The target is a response regulator receiver domain-containing protein from Balneolaceae.

Target sequence: MERINKLKKAIHKTLLDKSSESMTVSEDNPIKVLVVDDDELTRKLIVRLLERNTKAQVTSLSNGIEGLEYIKSHYPDLVILDLMLPGMTGFEILQKMREEELLEKHTKVILVTAKSRPEDVERGFELSADEFISKPFQPQEFIVRIKKVLNKTD

Starting nanobody, numbered sequentially: EVQLVESGGGLVQAGGSLRLSCAASGRTESIVLTGWFRQAPGKERTFVARIGWRDGKTYYADSVKGRFTISRDNAKNTVYLQMNSLKPEDTAIYYCAAMAEGPGGFFTFYWGQGTQVTVSS

The two are predicted to dock like this:
């Protein structure tokens, strides 16, 4: 009697743990991250940090026009977007995304810039960027911020 | 670190007025901007208005200029949206938002939970 009850509890707990973890089915549907930055060193650093510290599927581009086209066809979960890009600025890309409703509710946007003037923060606010990061940045702080953005629910 | 709670939503007839409030708490000293966004049914959230936390500088979306006024009360860490001459197209969930500066020059965006405004014909 008692032994059977213990076994039933153990089996039930194991099933509940796997059921609450039924994430085994959804466990590694990787988060898709797009990085758009024309500075090769910064772009490679960001990609390396993401690959080392997350399970994200990372795509990187150096051109704003290519970035916008990628977003239209692949719908990334996170876009890390430099403001100073050849072709289109990061604000222009984000504005087009908002105007054409290309960003789904769950898509997060992080703006990255060498300078964060008050006007840039204001425009980032109006365009509802989730994070605004100044270069140069500390690598570990960057990863903390990325993980925080990815854990937010709206 | 920053929490935002909206209030003041409700049902109002076209031409009427409502005043929304947004109480900020937590690390309110880090806030640099606050404002309002709205989400109409089936649409994405869109910008309505912002106010500088320190300087009180305001800015409005074209669709609400002259009808809506954003303001703040420093002593209460509260931001207000006075909405006058309301139209049915103003029907939406209204969200308070804040941008706060963290260590290292990072700026983080925070949302409130939203308050429903319904404008009947």
């Amino acid at each position: 009697m008692e032994r059977i009850n213990k076994l039933k509890k153990a089996i039930h707990k194991t099933l509940l743990d796997k059921s609450s973890e039924s994430m085994t089915v959804s466990e590694d549907n990787p988060i898709k991250v797009l990085v758009v930055d024309d500075d090769e060193l910064t772009r490679k650093l960001i990609v390396r940090l993401l690959e080392r510290n997350t399970k994200a599927q990372v795509t990187s581009l150096s051109n704003g026009i290519e970035g916008l086209e990628y977003i239209k066809s692949h719908y990334p979960d996170l876009v890390i977007l430099d403001l100073m890009l050849p072709g289109m600025t990061g604000f222009e890309i984000l504005q087009k995304m908002r105007e054409e409703e290309l960003l789904e509710k769950h898509t997060k946007v992080i703006l990255v810039t060498a300078k964060s003037r008050p006007e840039d923060v204001e425009r980032g606010f109006e365009l509802s960027a989730d994070e605004f990061i100044s270069k140069p940045f500390q690598p570990q702080e960057f990863i903390v911020r990325i993980k925080k953005v990815l854990n937010k629910t709206d | 670190e920053v929490q935002l709670v909206e209030s003041g939503g409700g049902l109002v007839q076209a031409g009427g007025s409502l005043r929304l409030s947004c109480a900020a708490s937590g690390r309110t000293e880090s806030i640099v901007l606050t404002g309002w966004f709205r989400q109409a049914p089936g649409k994405e959230r869109t910008f309505v208005a912002r106010i500088g936390w320190r300087d009180g500088k305001t800015y409005y979306a074209d669709s609400v200029k002259g009808r809506f006024t954003i303001s703040r009360d420093n002593a209460k860490n509260t931001v207000y949206l006075q909405m006058n001459s309301l139209k049915p197209e103003d029907t939406a969930i209204y969200y308070c938002a804040a941008m706060a500066e963290g260590p290292g020059g990072f700026f983080t965006f925070y949302w409130g939970q939203g308050t429903q405004v319904t404008v009947s014909s």

All structures and outcomes here are computed predictions, not experimental measurements.

## Candidate 1

Mutating the binder's Tyr59 to Trp in CDR2 and Phe107 to Leu in CDR3 decreases predicted affinity. Tyr59 rests against the target's Glu126, which the bulkier Trp only grazes. Leu107 keeps the phenylalanine's contacts with the target's Val121 and Phe132, including a backbone hydrogen bond to Phe132. Either mutation could be responsible, and the starting nanobody remains the best design so far.

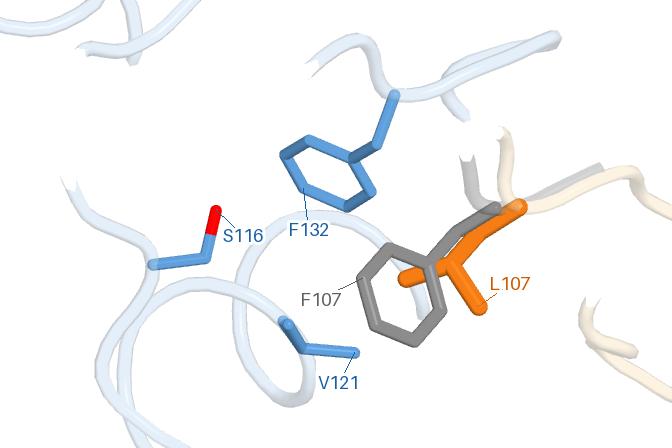
Phe107 to Leu near Val121 and Phe132, with the old side chain gray, the new one orange and target residues blue. Here and below, any dashes link polar atoms that lie close in one sampled model; a bond that most other predictions lack is treated as absent in the text.

## Candidate 2

With Pro103 to His and Phe107 to Asp, both in CDR3, the nanobody is predicted to bind far worse. His103 loses the proline's faint contact with the target's Glu141 and Arg145. Asp107 gives up the target's Val121 and the backbone bond to Phe132. Placing a charge against these nonpolar side chains is probably costly.

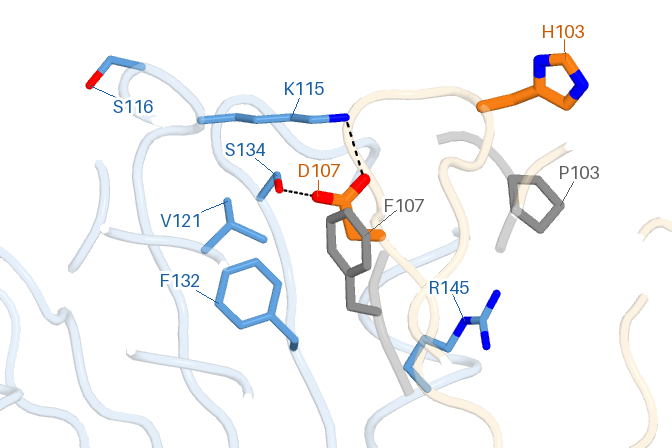
Phe107 to Asp and Pro103 to His, with the target's Val121, Phe132 and Arg145.

## Candidate 3

This candidate combines Leu33 to Tyr in CDR1, Arg50 to Lys in CDR2, and Gly105 to Ser and Phe107 to Ser in CDR3. Predicted affinity decreases. Lys50 preserves the salt bridges to the target's Glu122 and Glu126, while Tyr33 and Ser105 add hydrogen bonds to its Glu122 and Ser134, respectively. However, Tyr33 leaves the target's Val121 and Phe125, and Ser107 retains only its backbone bond. The new polar contacts apparently do not repay the lost hydrophobic packing.

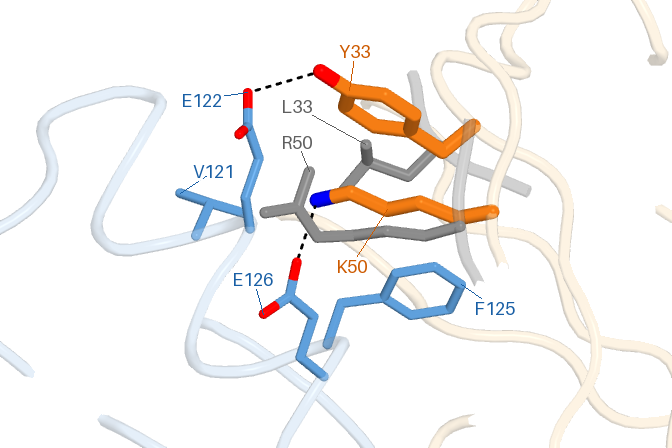
Arg50 to Lys and Leu33 to Tyr, with the target's Val121, Glu122, Phe125 and Glu126.

## Candidate 4

Thr34 to Met in CDR1 and Thr108 to Asn in CDR3 bring a large decrease in predicted affinity. Residue 34 only brushes the target's Phe125 in either form. Asn108 trades the threonine's hydrogen bond with the target's Glu131 for one with Arg145, and the binder's neighboring Phe109 loses its backbone bond to the target's Asp130. This suggests that CDR3 sits less well along the edge of the target's strand.

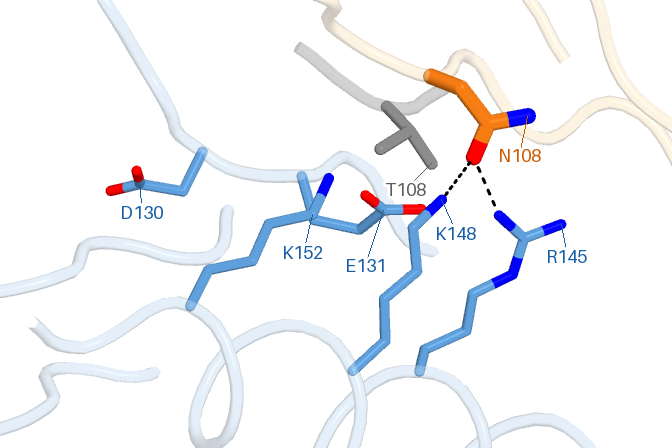
Thr108 to Asn, with the target's Asp130, Glu131 and Arg145.

## Candidate 5

Phe107 to Tyr alone leaves predicted affinity about the same. The ring still lies against the target's Val121 and Phe132, and the backbone bond persists. The added hydroxyl appears tolerated but forms no new hydrogen bond, and the starting design stays in place.

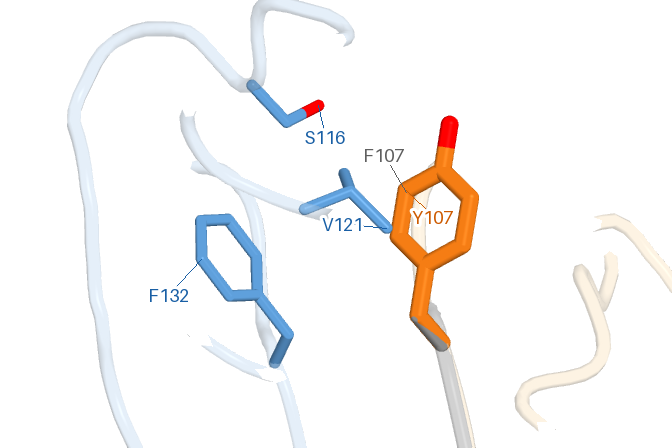
Phe107 to Tyr beside the target's Val121 and Phe132.

## Candidate 6

Changing only Arg50 to Asn gives a design predicted to bind far worse, with no reliable placement on the target. Arginine forms salt bridges with the target's Glu122 and Glu126 and lies against Phe125, all on one helix. Short, neutral asparagine offers neither the charge nor the reach, which likely explains the loss.

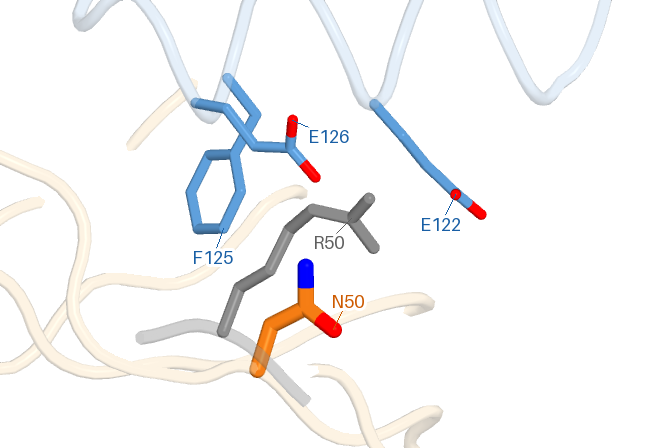
Arg50 to Asn, with the target's Glu122, Phe125 and Glu126.

## Candidate 7

The mutations are Leu33 to Pro, Tyr59 to Val, Phe107 to Trp and, in CDR3, Tyr110 to Thr. Predicted affinity falls sharply, and the complex is too uncertain to read new contacts. Proline could distort CDR1 where Leu33 meets the target's helix, and tryptophan could crowd the target's Val121 and Phe132, but no single cause can be isolated.

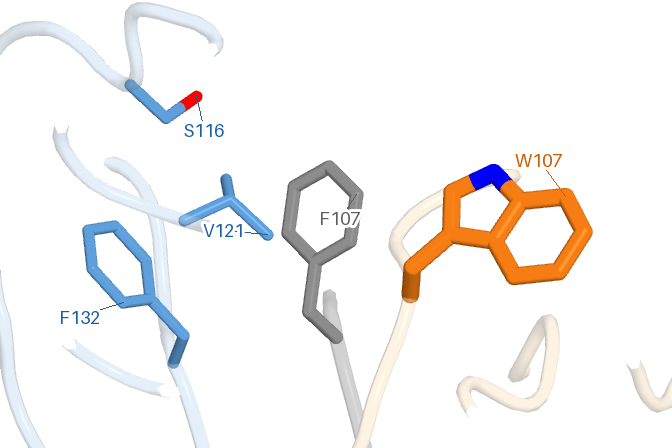
Phe107 to Trp, laid onto the earlier design's pose, near the target's Val121 and Phe132.

## Candidate 8

Met99 to Phe and Gly105 to Leu, both in CDR3, are together predicted to weaken binding. Phe99 keeps the methionine's contacts with the target's Val121 and Phe125 and adds Gly124 and Phe132, while Leu105 settles against the target's Ser134. Meanwhile, the binder's Phe106 loses the target's Phe137, and its Phe109 loses a hydrogen bond to the target's Lys152. Extra bulk may displace the rest of the loop.

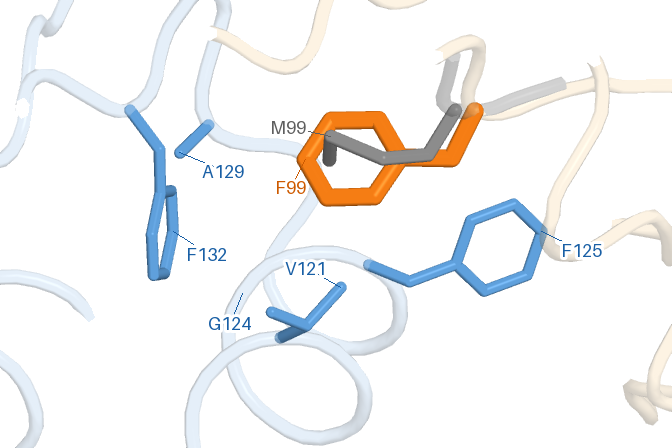
Met99 to Phe among the target's Val121, Gly124, Phe125 and Phe132.

## Candidate 9

Here Thr34 to Met and Pro103 to Ala accompany Gly52 to Asn and Lys57 to Ser in CDR2. The candidate is predicted to bind worse. Asn52 gains a hydrogen bond to the target's Glu122, while the other new side chains make only marginal contact. The binder's Arg50 no longer packs against the target's Glu126, and its framework Phe47 leaves the target's Phe125, so the new bond may come at the expense of the existing fit.

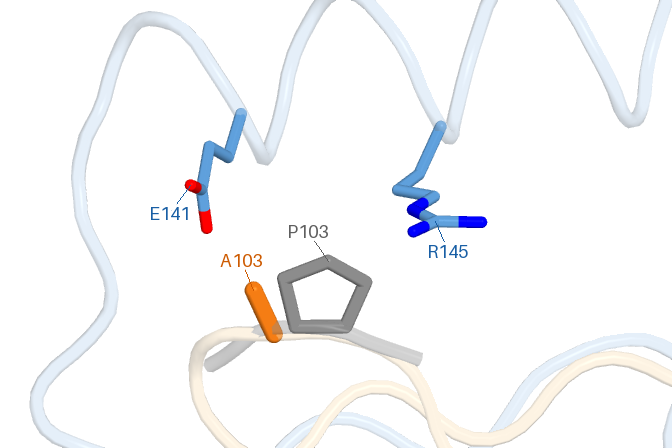
Pro103 to Ala near the target's Glu141 and Arg145.

## Candidate 10

Gly35 to Ile in CDR1 joins Met99 to Ile, Thr108 to Asn and Phe109 to Ile in CDR3. Predicted affinity decreases greatly, and no dependable binding mode emerges. The binder's original residues 35, 99 and 109 all lie near the target's Phe125. Branched isoleucines may fit that shared space poorly, although Asn108 could also contribute.

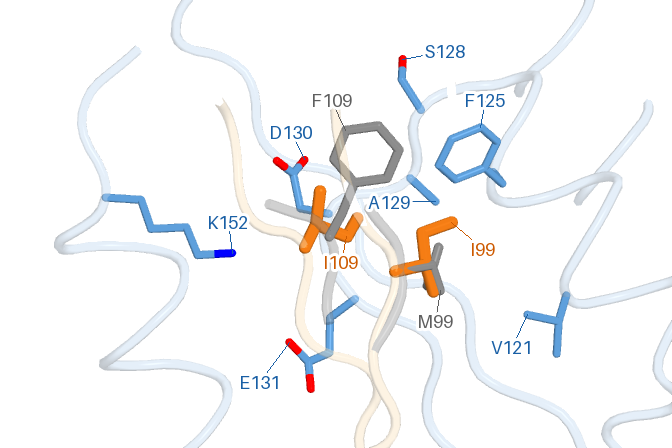
Phe109 to Ile and Met99 to Ile, laid onto the earlier pose, with the target's Val121, Phe125 and Asp130.

## Candidate 11

Arg50 to Val, together with Ala97 to Thr, Pro103 to Val and Phe106 to Asn in CDR3, is predicted to bind far worse. The nanobody's position becomes uncertain. Valine cannot form salt bridges with the target's Glu122 and Glu126, which might suffice to explain the result, given candidate 6. The mutations also remove the Phe106 ring from the target's Ile133, Phe137 and Phe142 and add a polar group beside its Phe125.

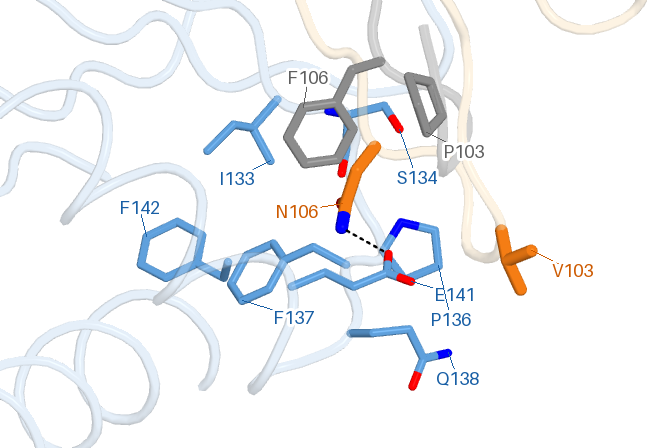
Phe106 to Asn and Pro103 to Val, with the target's Ile133, Phe137, Glu141 and Phe142.

## Candidate 12

With Thr34 to Met and the CDR3 mutations Gly104 to Pro, Phe107 to Tyr and Thr108 to Ser, predicted affinity increases. Ser108 keeps the hydrogen bond to the target's Glu131 and adds bonds to Arg145 and Lys148. The binder's Gly105 gains a backbone bond to the target's Ser134, although some packing on the target's helix is lost.

Pro104 makes no lasting contact but may stiffen the loop. Met34 stays peripheral, and Tyr107 was neutral alone. The credit cannot be assigned to one mutation, and all four carry forward in the best design so far.

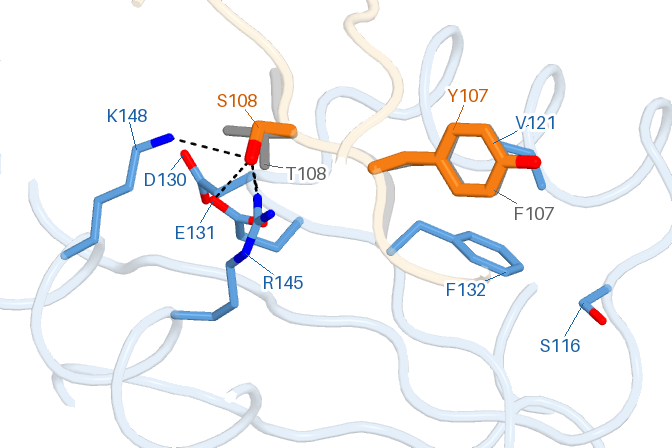
Phe107 to Tyr and Thr108 to Ser, with the target's Glu131, Phe132, Arg145 and Lys148.

## Candidate 13

Adding Gly102 to Val in CDR3 gives a nanobody predicted to bind better. Glycine only skims the target's Arg145, whereas Val102 hydrogen bonds to it through the backbone. The binder's Leu33 also regains the target's Val121. Valine has less backbone freedom than glycine and may hold the loop in a suitable shape. It joins the best design so far.

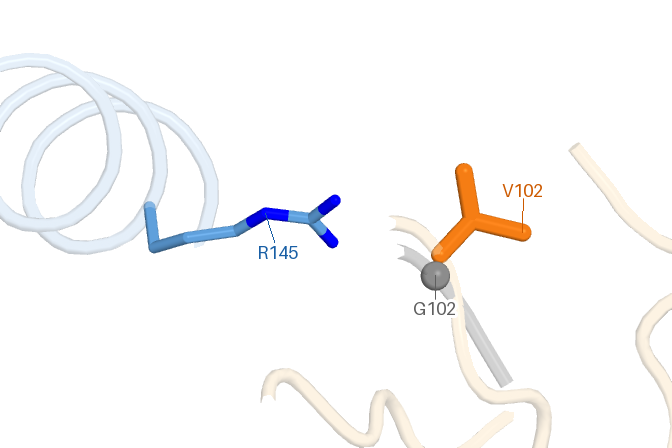
Gly102 to Val beside the target's Arg145.

## Candidate 14

Phe106 to Ser makes little difference to predicted affinity. The ring's broad contact with the target's Ile133, Phe137, Glu141, Phe142 and Arg145 gives way to a hydrogen bond with Arg145. The nanobody shifts, and its framework Glu44 gains a salt bridge to the target's Arg98, which may compensate. Even an extensive hydrophobic contact can thus be replaceable, though Phe106 is retained.

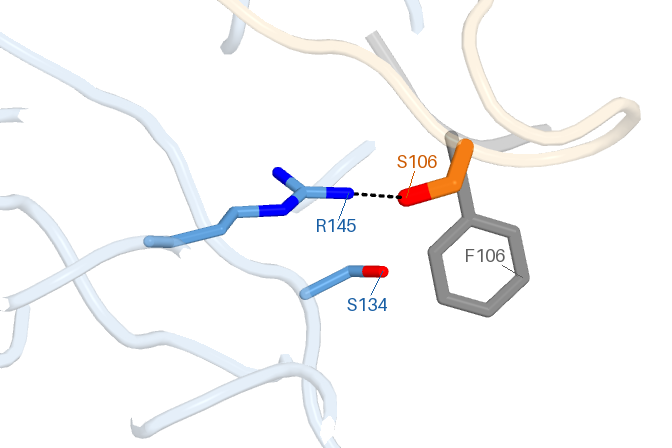
Phe106 to Ser, with the old binder laid onto the new pose, near the target's Ser134 and Arg145.

## Candidate 15

Predicted affinity decreases with Leu33 to Val and Tyr59 to Leu. The shorter Val33 keeps the target's Glu122 and Phe125 but leaves Val121 to the binder's Val32, and Leu59 hardly reaches the target's Glu126. The binder's Phe109 also loses its backbone bond to the target's Asp130. Smaller side chains facing the helix may loosen the wider fit.

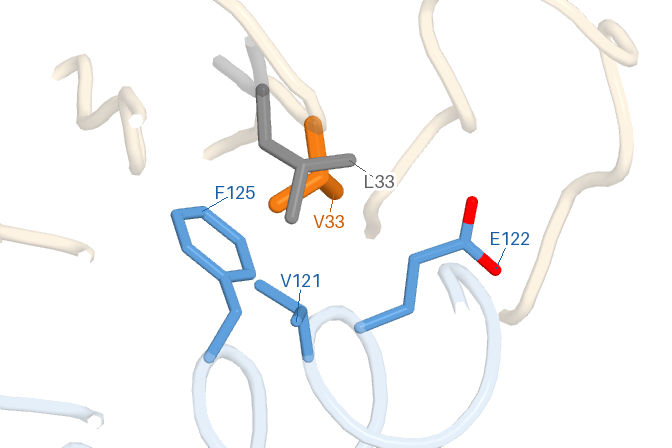
Leu33 to Val, with the target's Val121, Glu122 and Phe125.

## Candidate 16

This candidate carries Gly35 to Phe, Arg50 to Asp, and the CDR3 mutations Ala98 to Leu and Phe109 to Leu. It is predicted to bind far worse and has no trustworthy bound orientation. Asp50 would put a negative charge opposite the target's Glu122 and Glu126, making repulsion a likely cause. Larger residues at 35 and 98 may also crowd the target's Phe125. The effect of Leu109 cannot be separated from these.

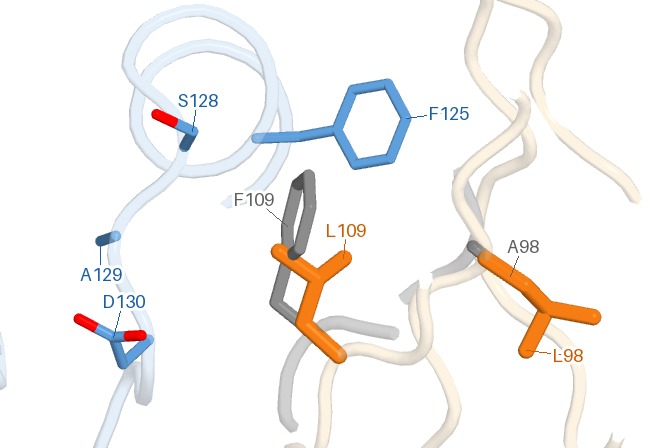
Phe109 to Leu and Ala98 to Leu, laid onto the earlier pose, with the target's Phe125, Ser128 and Asp130.

## Candidate 17

Pairing Pro103 to Ala with Phe109 to Leu increases predicted affinity. Ala103 touches the target's Glu141, as proline did. Leu109 keeps the packing on the target's Phe125, Ser128 and Asp130 and the backbone bond to Asp130, and it adds Ala129. A compact leucine may fit this spot more closely, despite lost hydrogen bonds to the target's Arg145, Lys148 and Lys152.

Both mutations carry forward, although neither is tested alone. Each also appears in an earlier candidate with lower predicted affinity, a reminder that a group's outcome does not judge every member.

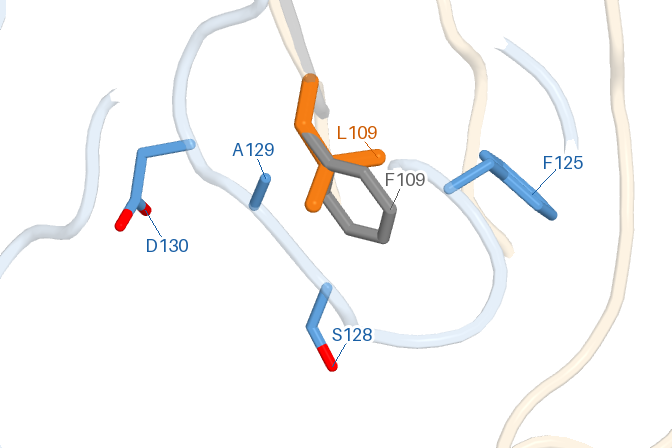
Phe109 to Leu, with the target's Phe125, Ser128, Ala129 and Asp130.

## What the predictions favor

Candidate 17 is the best design overall, predicted to bind far better than the start and with a confidently modelled interface. It carries Thr34 to Met, Gly102 to Val, Pro103 to Ala, Gly104 to Pro, Phe107 to Tyr, Thr108 to Ser and Phe109 to Leu.

Final sequence: EVQLVESGGGLVQAGGSLRLSCAASGRTESIVLMGWFRQAPGKERTFVARIGWRDGKTYYADSVKGRFTISRDNAKNTVYLQMNSLKPEDTAIYYCAAMAEVAPGFYSLYWGQGTQVTVSS

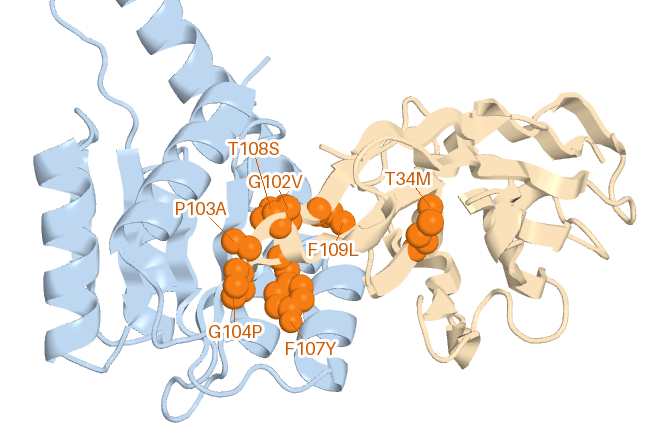
The whole final complex, with the target pale blue, the binder pale orange and side chains that differ from the start as orange spheres.

On the target's helix, the predictions favor a long, positive side chain at binder position 50, with arginine bridging Glu122 and Glu126. They also favor nonpolar cover for the target's Phe125, supplied by the binder's Leu33, Phe37, Phe47, Ala97, Met99 and Leu109, with Tyr59 kept against the target's Glu126.

Along the target's strand, they favor a CDR3 that makes backbone hydrogen bonds to Asp130, Phe132 and Ser134. Binder position 107 suits Phe or Tyr against the target's Val121 and Phe132, and position 108 suits a small hydroxyl side chain beside its Glu131. Valine is preferred over glycine at binder position 102, near the target's Arg145, while 106 accepts either Phe or Ser.

The predictions argue against a neutral or acidic residue at binder position 50. With less certainty, since these mutations come in groups, they also disfavor small polar residues at 107, asparagine at 108, and added bulk at 35, 98 or 99 around the target's Phe125.